# A nanobody against a Linum tenue S-protein homolog

The target was an S-protein homolog from the flax Linum tenue, possibly a single domain of the protein.

Target sequence: MFLACIVIMNDVVKADSRDGIFPTKKMVMIGNALGGNVQLKAHCKSRDDDLGVRVLGPGQEFHFKFWTSMLFTTVFYCSFEWLGSGGLHWYDVYDDNRDF

Starting nanobody: QVQLQESGGGLVQPGGSLRLSCAASGLISRIVAMSWYRQAPGKERELVATTLVNSDNPQYADSVKGRFTISRDNAKNTVSLQMNSLKPEDTAVYYCNLVAEYGDYNREYWGQGTQVTVSS

Structure prediction before any mutation:
Amino acid sequence: MFLACIVIMNDVVKADSRDGIFPTKKMVMIGNALGGNVQLKAHCKSRDDDLGVRVLGPGQEFHFKFWTSMLFTTVFYCSFEWLGSGGLHWYDVYDDNRDF
Amino acid sequence: QVQLQESGGGLVQPGGSLRLSCAASGLISRIVAMSWYRQAPGKERELVATTLVNSDNPQYADSVKGRFTISRDNAKNTVSLQMNSLKPEDTAVYYCNLVAEYGDYNREYWGQGTQVTVSS
């Protein structure tokens, strides 16, 4: 089932134009791809940060940015909930080992 | 600091009505969304009704559509759930949920819950 559109990309950084090796800034975008005019409630966290709750109307989106760990240990995970979901659905929306 | 107080629960016969209310105190930031959840014994908490404050499009679980109505009283800073044609399967603890602005993100607040029991 496709609940949300999740896009991970490198962000344009102003500190150093010699890209990508250290440090790398990432952006995660999460959009409500549910049909039926259904709201999507998302709550995203990492080990060190709680990004709070977002409630997205149909087609709405939000994003967050972060600098990756030099040890490749950064993970962000989110719970998702909507009418009829039967509870919270958890996904790792970014994982250094998978997405760097 | 922010506290949600539900009221209006109780025991009612099938076919009856109840009106739940949820009053928020200590909230100084803009409310973004208001919802009612319920949890029956041995079941997971489920979303029953929700609305975005900036949208006139309240949404309901299929099991309650046409029987329940969520509303807001801006003057009293309260959210309500009118429950009509109640059925035994509506028996649960009902929780008020508010989402409000908190910096660049939002913060979620939960009430303590109010019991609704529908039995003959």
């Amino acid at each position: 089932m496709f609940l949300a559109c999740i896009v991970i990309m490198n962000d344009v950084v102003k500190a150093d134009s010699r890209d990508g090796i250290f440090p790398t800034k990432k952006m995660v975008m999460i959009g409500n791809a549910l049909g039926g005019n259904v709201q999507l409630k998302a709550h995203c966290k990492s080990r060190d940060d709680d990004l709070g709750v977002r409630v997205l109307g149909p087609g709405q989106e939000f994003h967050f940015k972060f600098w990756t760990s030099m040890l490749f240990t950064t993970v962000f995970y989110c719970s998702f909930e909507w009418l009829g979901s039967g509870g919270l659905h958890w996904y790792d929306v970014y994982d250094d080992n998978r997405d760097f | 600091q922010v506290q949600l107080q539900e009221s209006g629960g109780g025991l009612v016969q099938p076919g009856g009505s109840l009106r739940l209310s949820c009053a928020a105190s200590g909230l100084i930031s803009r409310i973004v969304a208001m919802s009612w959840y319920r949890q029956a014994p041995g079941k997971e908490r489920e979303l029953v009704a929700t609305t975005l404050v900036n949208s006139d499009n309240p949404q309901y679980a299929d099991s309650v559509k046409g029987r329940f109505t969520i509303s807001r009283d801006n003057a009293k800073n309260t959210v309500s759930l009118q429950m009509n044609s109640l059925k035994p399967e509506d028996t649960a603890v009902y929780y008020c949920n508010l989402v409000a602005e908190y910096g660049d993100y939002n913060r979620e607040y939960w009430g303590q819950g109010t019991q609704v029991t529908v039995s003959s």

Residues are numbered sequentially along each chain. The target's site included a strand running from acidic D49 and D50 through hydrophobic L51, V53 and V55, together with N37, Q39, K41, E81 and L83. The nanobody's CDR3 loop lay along that strand, CDR2 faced target Q39, and framework residues met target K41, E81 and L83.

All structures and binding outcomes here were computed rather than measured. Each mutant was compared with the parent sequence, meaning the best design up to that point, and every swap was in the binder.

## Y105→F and E108→L

These swaps sharply reduced predicted binding. In the parent sequence, Y105 rested on target L51, while E108 paired with target K41 and touched target V53. The mutant had no reliable pose. Losing the charge pair was a plausible cause, although the tyrosine hydroxyl went with it.

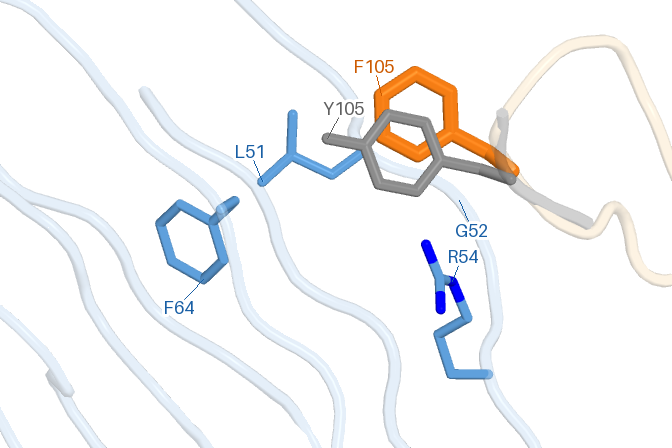
Y105→F laid onto the parent's pose, with the old side chain gray, the new one orange, and target L51, G52, R54 and F64 blue. Throughout, dashed lines are the polar contacts of just the one model drawn; some don't hold up in repeat predictions, and the text doesn't count them.

## N97→Q and N106→Y

The prediction for this pair was a severe impairment. Binder N97 had hydrogen-bonded to target K41, and binder N106 had held the backbone of target V53 through both its main chain and side chain. Larger residues may have disrupted these bonds, but no dependable pose emerged to show it.

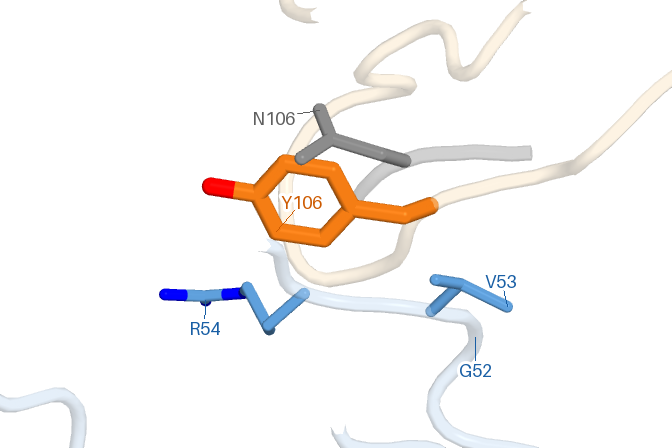
N106→Y beside target G52, V53 and R54.

## Y105→R and E108→D

Set against the parent sequence, this mutant was superior in modelled binding, and both swaps were kept. Arginine still lay against target L51 and added a salt bridge to target D49 and a hydrogen bond to the target D50 backbone. The shorter D108 preserved the contacts with target K41 and V53, while binder D104 lost its backbone bond to target R54. Placing a cation at the strand's acidic end probably helped, though neither swap was tested alone.

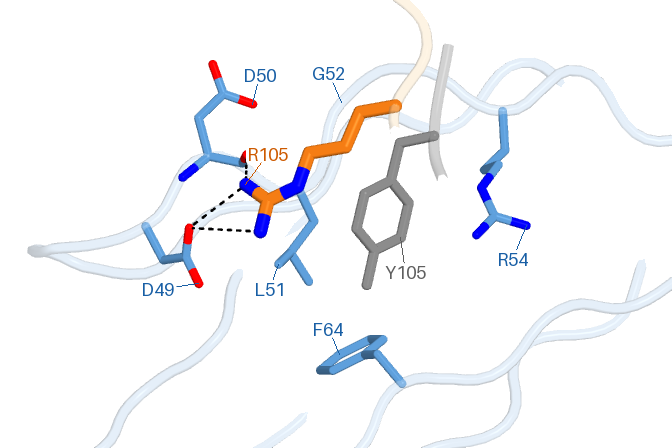
Y105→R near target D49, D50, L51 and R54.

## T50→H

Predicted binding went down with this CDR2 swap. Histidine kept threonine's hydrogen bond to target Q39 and also pressed against that residue, but binder Q59 lost its bond to the Q39 backbone. The ring may have disturbed its neighbour.

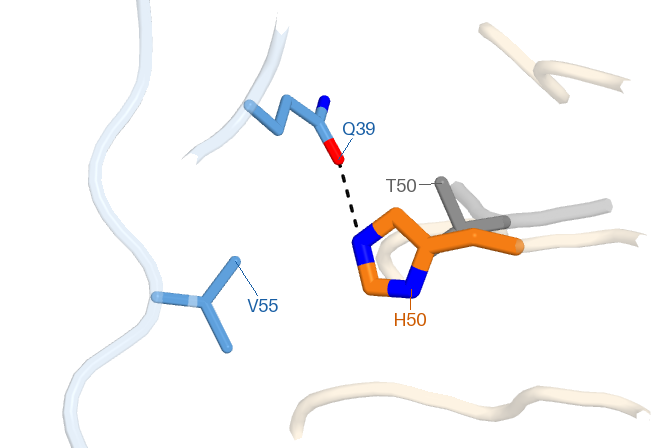
T50→H beside target Q39 and V55.

## A33→V and L52→V

The modelled grip was about as tight as before, and the parent sequence stayed. Binder V33 met target V55 as alanine had. V52 only grazed target Q39, giving up leucine's backbone bond to it and packing against it and target V55. Binder T50 and Q59 also lost bonds to Q39, and binder V99 left V55. These losses did not explain the even result.

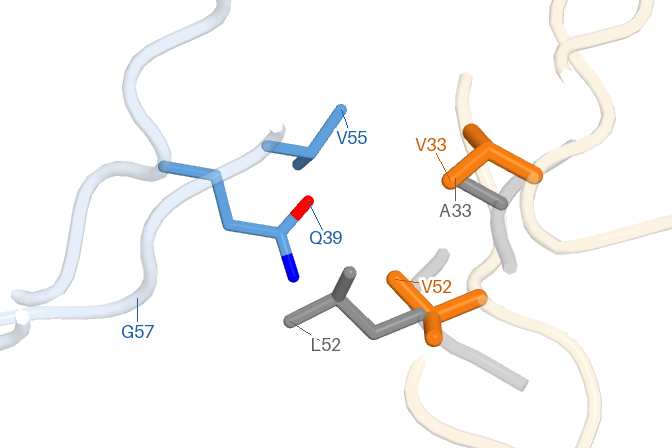
L52→V and A33→V with target Q39, V55 and G57.

## L52→F and N97→Q

Together, these swaps greatly weakened computed binding. Binder L52 had covered target Q39 and V55, and binder N97 had bonded to target K41. With both enlarged, the nanobody could not be placed reliably, leaving each swap's share unclear.

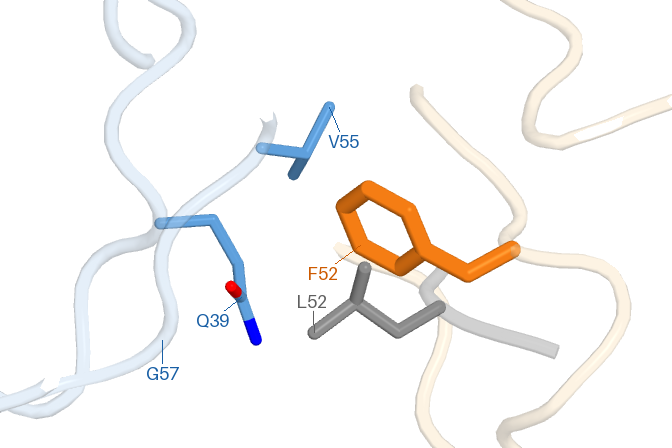
L52→F in the double mutant, near target Q39, V55 and G57.

## L52→F

Alone, this swap was a probable impairment in the predictions. Phenylalanine still covered target Q39 and V55, and binder V32 gained contact with V55, but hydrogen bonds to Q39 from binder T50 and the position 52 backbone disappeared. The milder decline suggested that N97→Q had added to the previous mutant's loss.

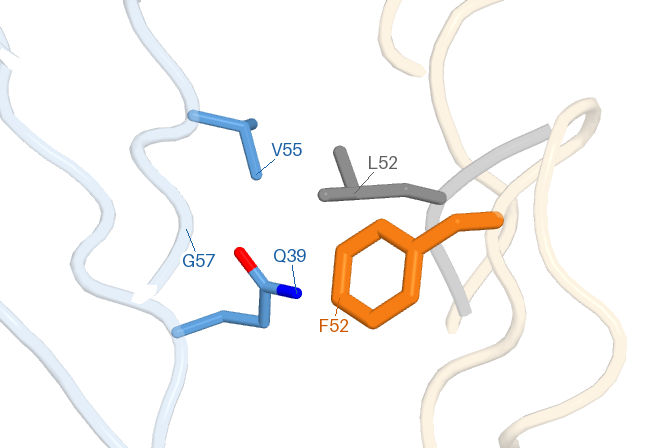
L52→F alone, near target Q39, V55 and G57.

## N97→F and D108→Y

Compared with the parent sequence, predicted binding was far inferior. Both original residues had engaged target K41, one by a hydrogen bond and the other by a salt bridge. Bulky aromatics were probably poor substitutes around the charged lysine, though no trustworthy pose was available.

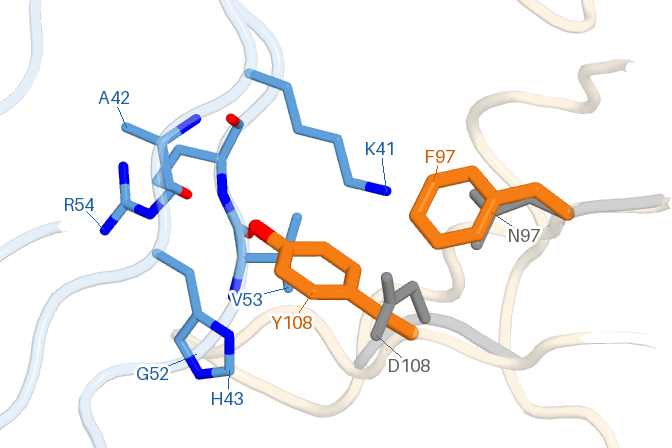
D108→Y and N97→F laid onto the parent's pose, near target K41, H43 and V53.

## R105→G

Computed binding fell with this swap. Glycine merely brushed target R54 and surrendered arginine's contacts with target D49, D50 and L51. New packing between binder N106 and target V53 did not compensate, supporting a useful role for the arginine side chain.

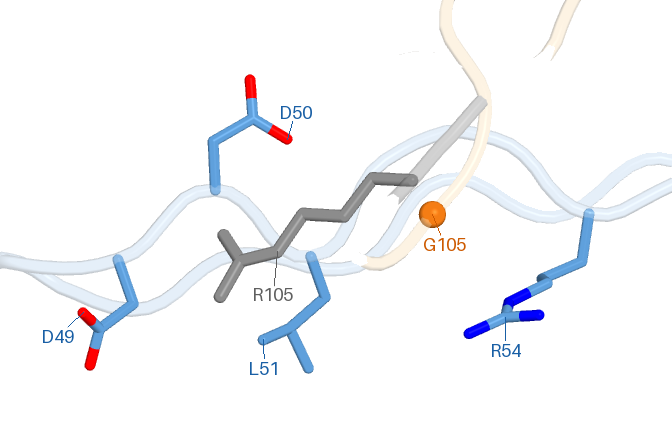
R105→G with target D49, D50, L51 and R54.

## R107→G and D108→S

The predicted hold became much looser, with no settled pose. Binder R107 had hardly reached target V53, whereas D108 had contacted it and paired with target K41. The missing acid, or a more flexible CDR3 containing glycine, could have been responsible.

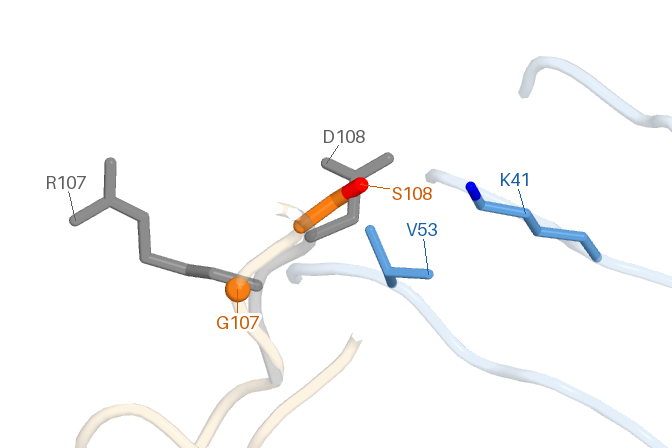
D108→S and R107→G laid onto the parent's pose, beside target K41 and V53.

## T51→R and L52→I

These swaps improved predicted binding and were carried forward. Binder position 51 remained marginal to target Q39, and isoleucine retained leucine's contacts with target Q39 and V55. Binder Q59 gained packing against target V38, while binder Y37 lost its bond to target K41. These small shifts did not clearly explain the gain or assign it to either swap.

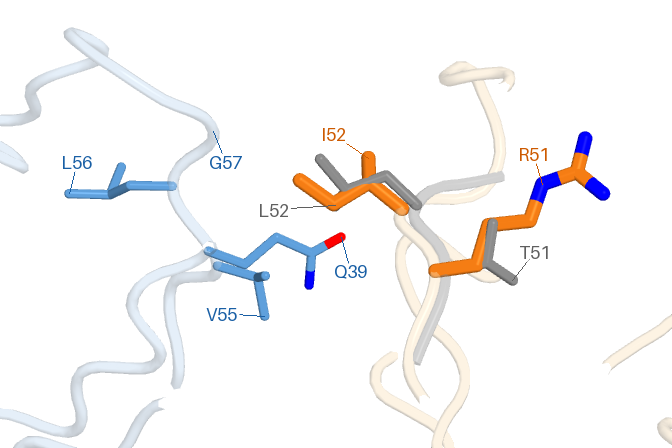
L52→I and T51→R near target Q39, V55, L56 and G57.

## I52→L and V99→L

The computed verdict was a large impairment, without a credible pose. Leucine had already been accommodated at binder position 52, albeit before R51 arrived, so suspicion fell on V99→L. That valine had sat against target V53 and V55, where a longer side chain may not have fitted.

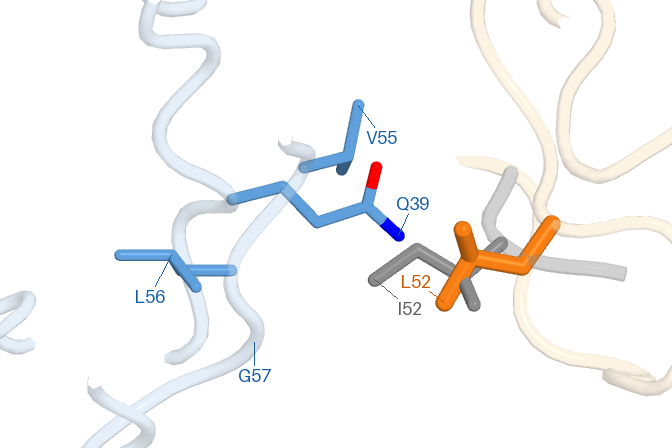
I52→L beside target Q39, V55, L56 and G57.

## I52→F and R105→Y

Against the parent sequence, this mutant's modelled binding was far poorer. Phenylalanine spread onto target L56 and G57 but lost the backbone bond to target Q39. Tyrosine touched target L51 and R54 but lacked arginine's bond to target D50. Binder Y37 and D104 regained hydrogen bonds, yet the added contacts apparently could not replace the lost ones.

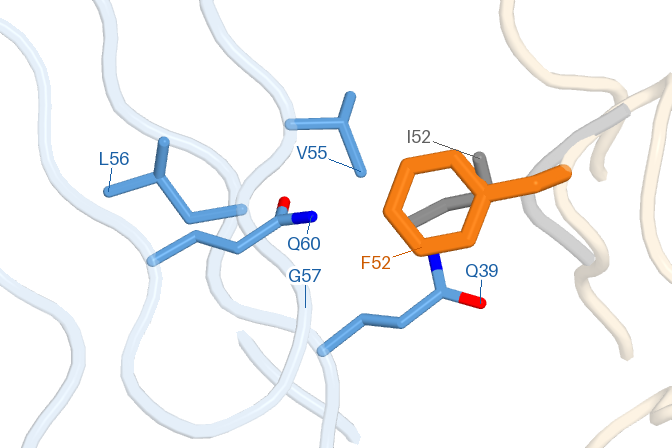
I52→F among target Q39, V55, L56, G57 and Q60.

## I52→M and N97→T

Binding was predicted to drop with this pair. Methionine kept the packing against target Q39 and V55 without the backbone bond to Q39. Threonine, perhaps too short, lost asparagine's bond to target K41, and binder D108 slipped off target V53. Either swap could have contributed.

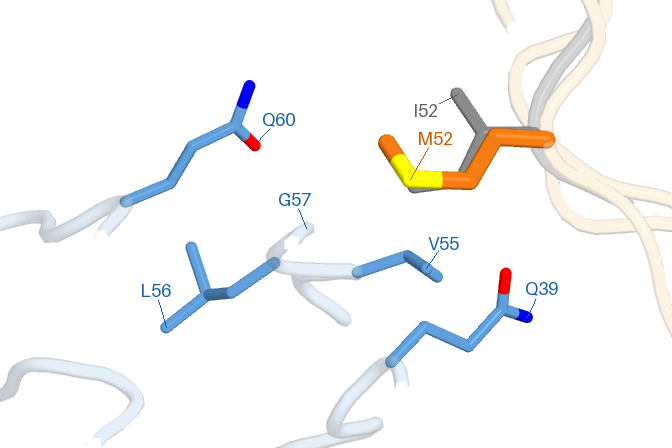
I52→M among target Q39, V55, L56, G57 and Q60.

## T50→L

The predicted grip was tighter than before, and L50 joined the parent sequence. Leucine exchanged threonine's hydrogen bond to target Q39 for packing against target V55 and L83, probably a better use of that hydrophobic surface. Binder S35 and Y37 gained bonds to target K41, and binder L47 reached target W82. The gain came despite losing binder I52's backbone bond to Q39, binder V99's contact with V55 and binder D108's salt bridge to K41.

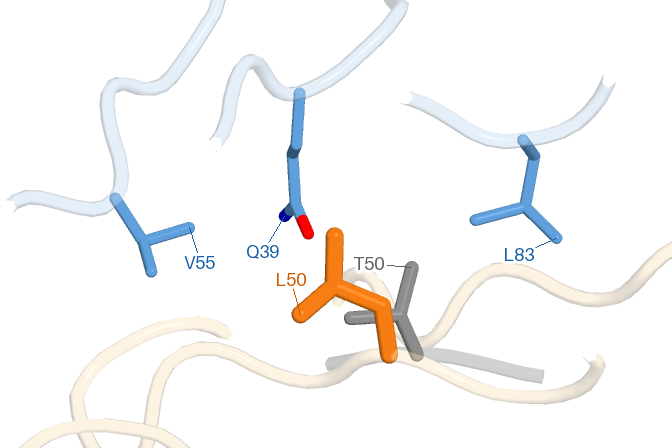
T50→L with target Q39, V55 and L83.

## L50→H and Q59→Y

These swaps cut computed binding drastically. Binder L50 had covered target V55 and L83, while binder Q59 had bonded to the backbone of target N37 and Q39. The mutant adopted a different pose, with histidine at target M9, M29 and E61 and tyrosine at target M27, M29 and H63. Replacing both CDR2 anchors probably destabilized the original arrangement.

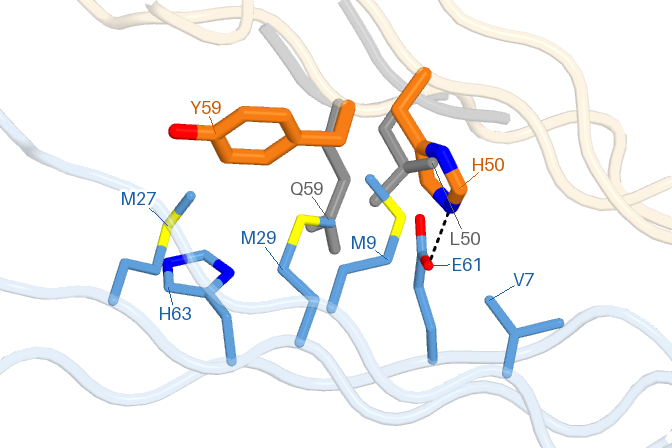
Q59→Y and L50→H, with the parent laid onto the mutant's pose, near target M9, M27, M29, E61 and H63.

## V99→F

This single swap brought a severe predicted impairment. Valine had fitted against target V53, whereas phenylalanine yielded no reliable pose. Together with the earlier mutant containing V99→L, this suggested little spare room there.

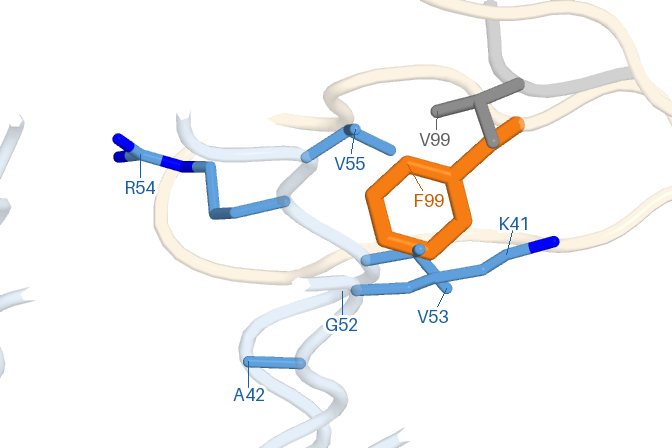
V99→F laid onto the parent's pose, near target K41, V53 and V55.

## N57→S and N106→M

Relative to the parent sequence, computed binding was much weaker. Serine lost asparagine's bonds to target N37 and Q39, while methionine retained the main-chain bond to target V53. Binder A33 and L50 left target V55, with L50 shifting onto Q39. At target K41, binder S35 lost its bond and binder D108 regained its salt bridge. The pattern pointed toward N57→S without isolating it.

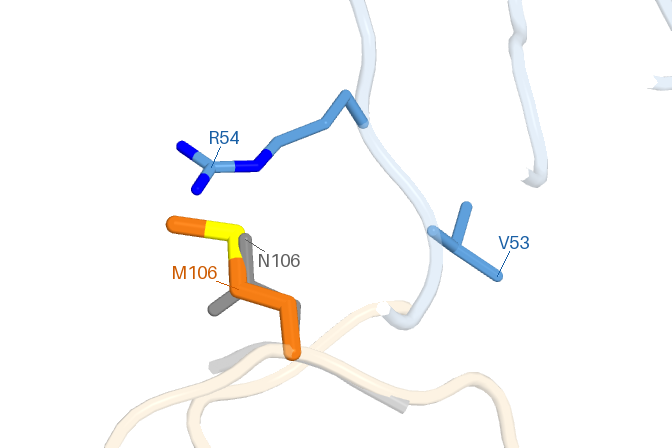
N106→M beside target V53 and R54.

## The final design and the target's preferences

The best design carried T50→L, T51→R, L52→I, Y105→R and E108→D. Its predicted binding was far better than the start's, with moderate confidence in the interface.

Final nanobody: QVQLQESGGGLVQPGGSLRLSCAASGLISRIVAMSWYRQAPGKERELVALRIVNSDNPQYADSVKGRFTISRDNAKNTVSLQMNSLKPEDTAVYYCNLVAEYGDRNRDYWGQGTQVTVSS

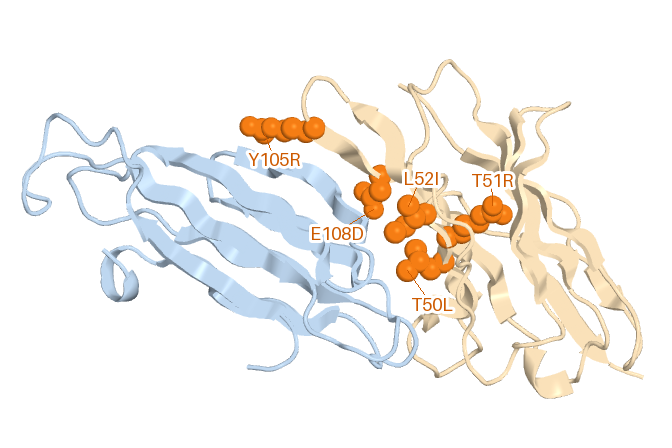
The final complex, with the target pale blue, the binder pale orange and side chains differing from the start as orange spheres.

The predictions favored aliphatic side chains over target V53, V55 and L83: leucine at binder position 50, isoleucine at 52 (introduced with R51) and compact valine at 99. Around these, they favored polar partners. Binder R105 met target D49 and D50, binder N57 and Q59 held target N37 and Q39, and binder N106 paired with the target V53 backbone. Target K41 was served by binder S35, Y37 and N97. Every retained design also had an acid at binder position 108, although its salt bridge was not always present.

The predictions disfavored histidine at binder position 50, phenylalanine at 52 or 99, and glycine at 105. Replacing binder N97 or removing the acid at 108 also looked best avoided, though that evidence came only from paired swaps.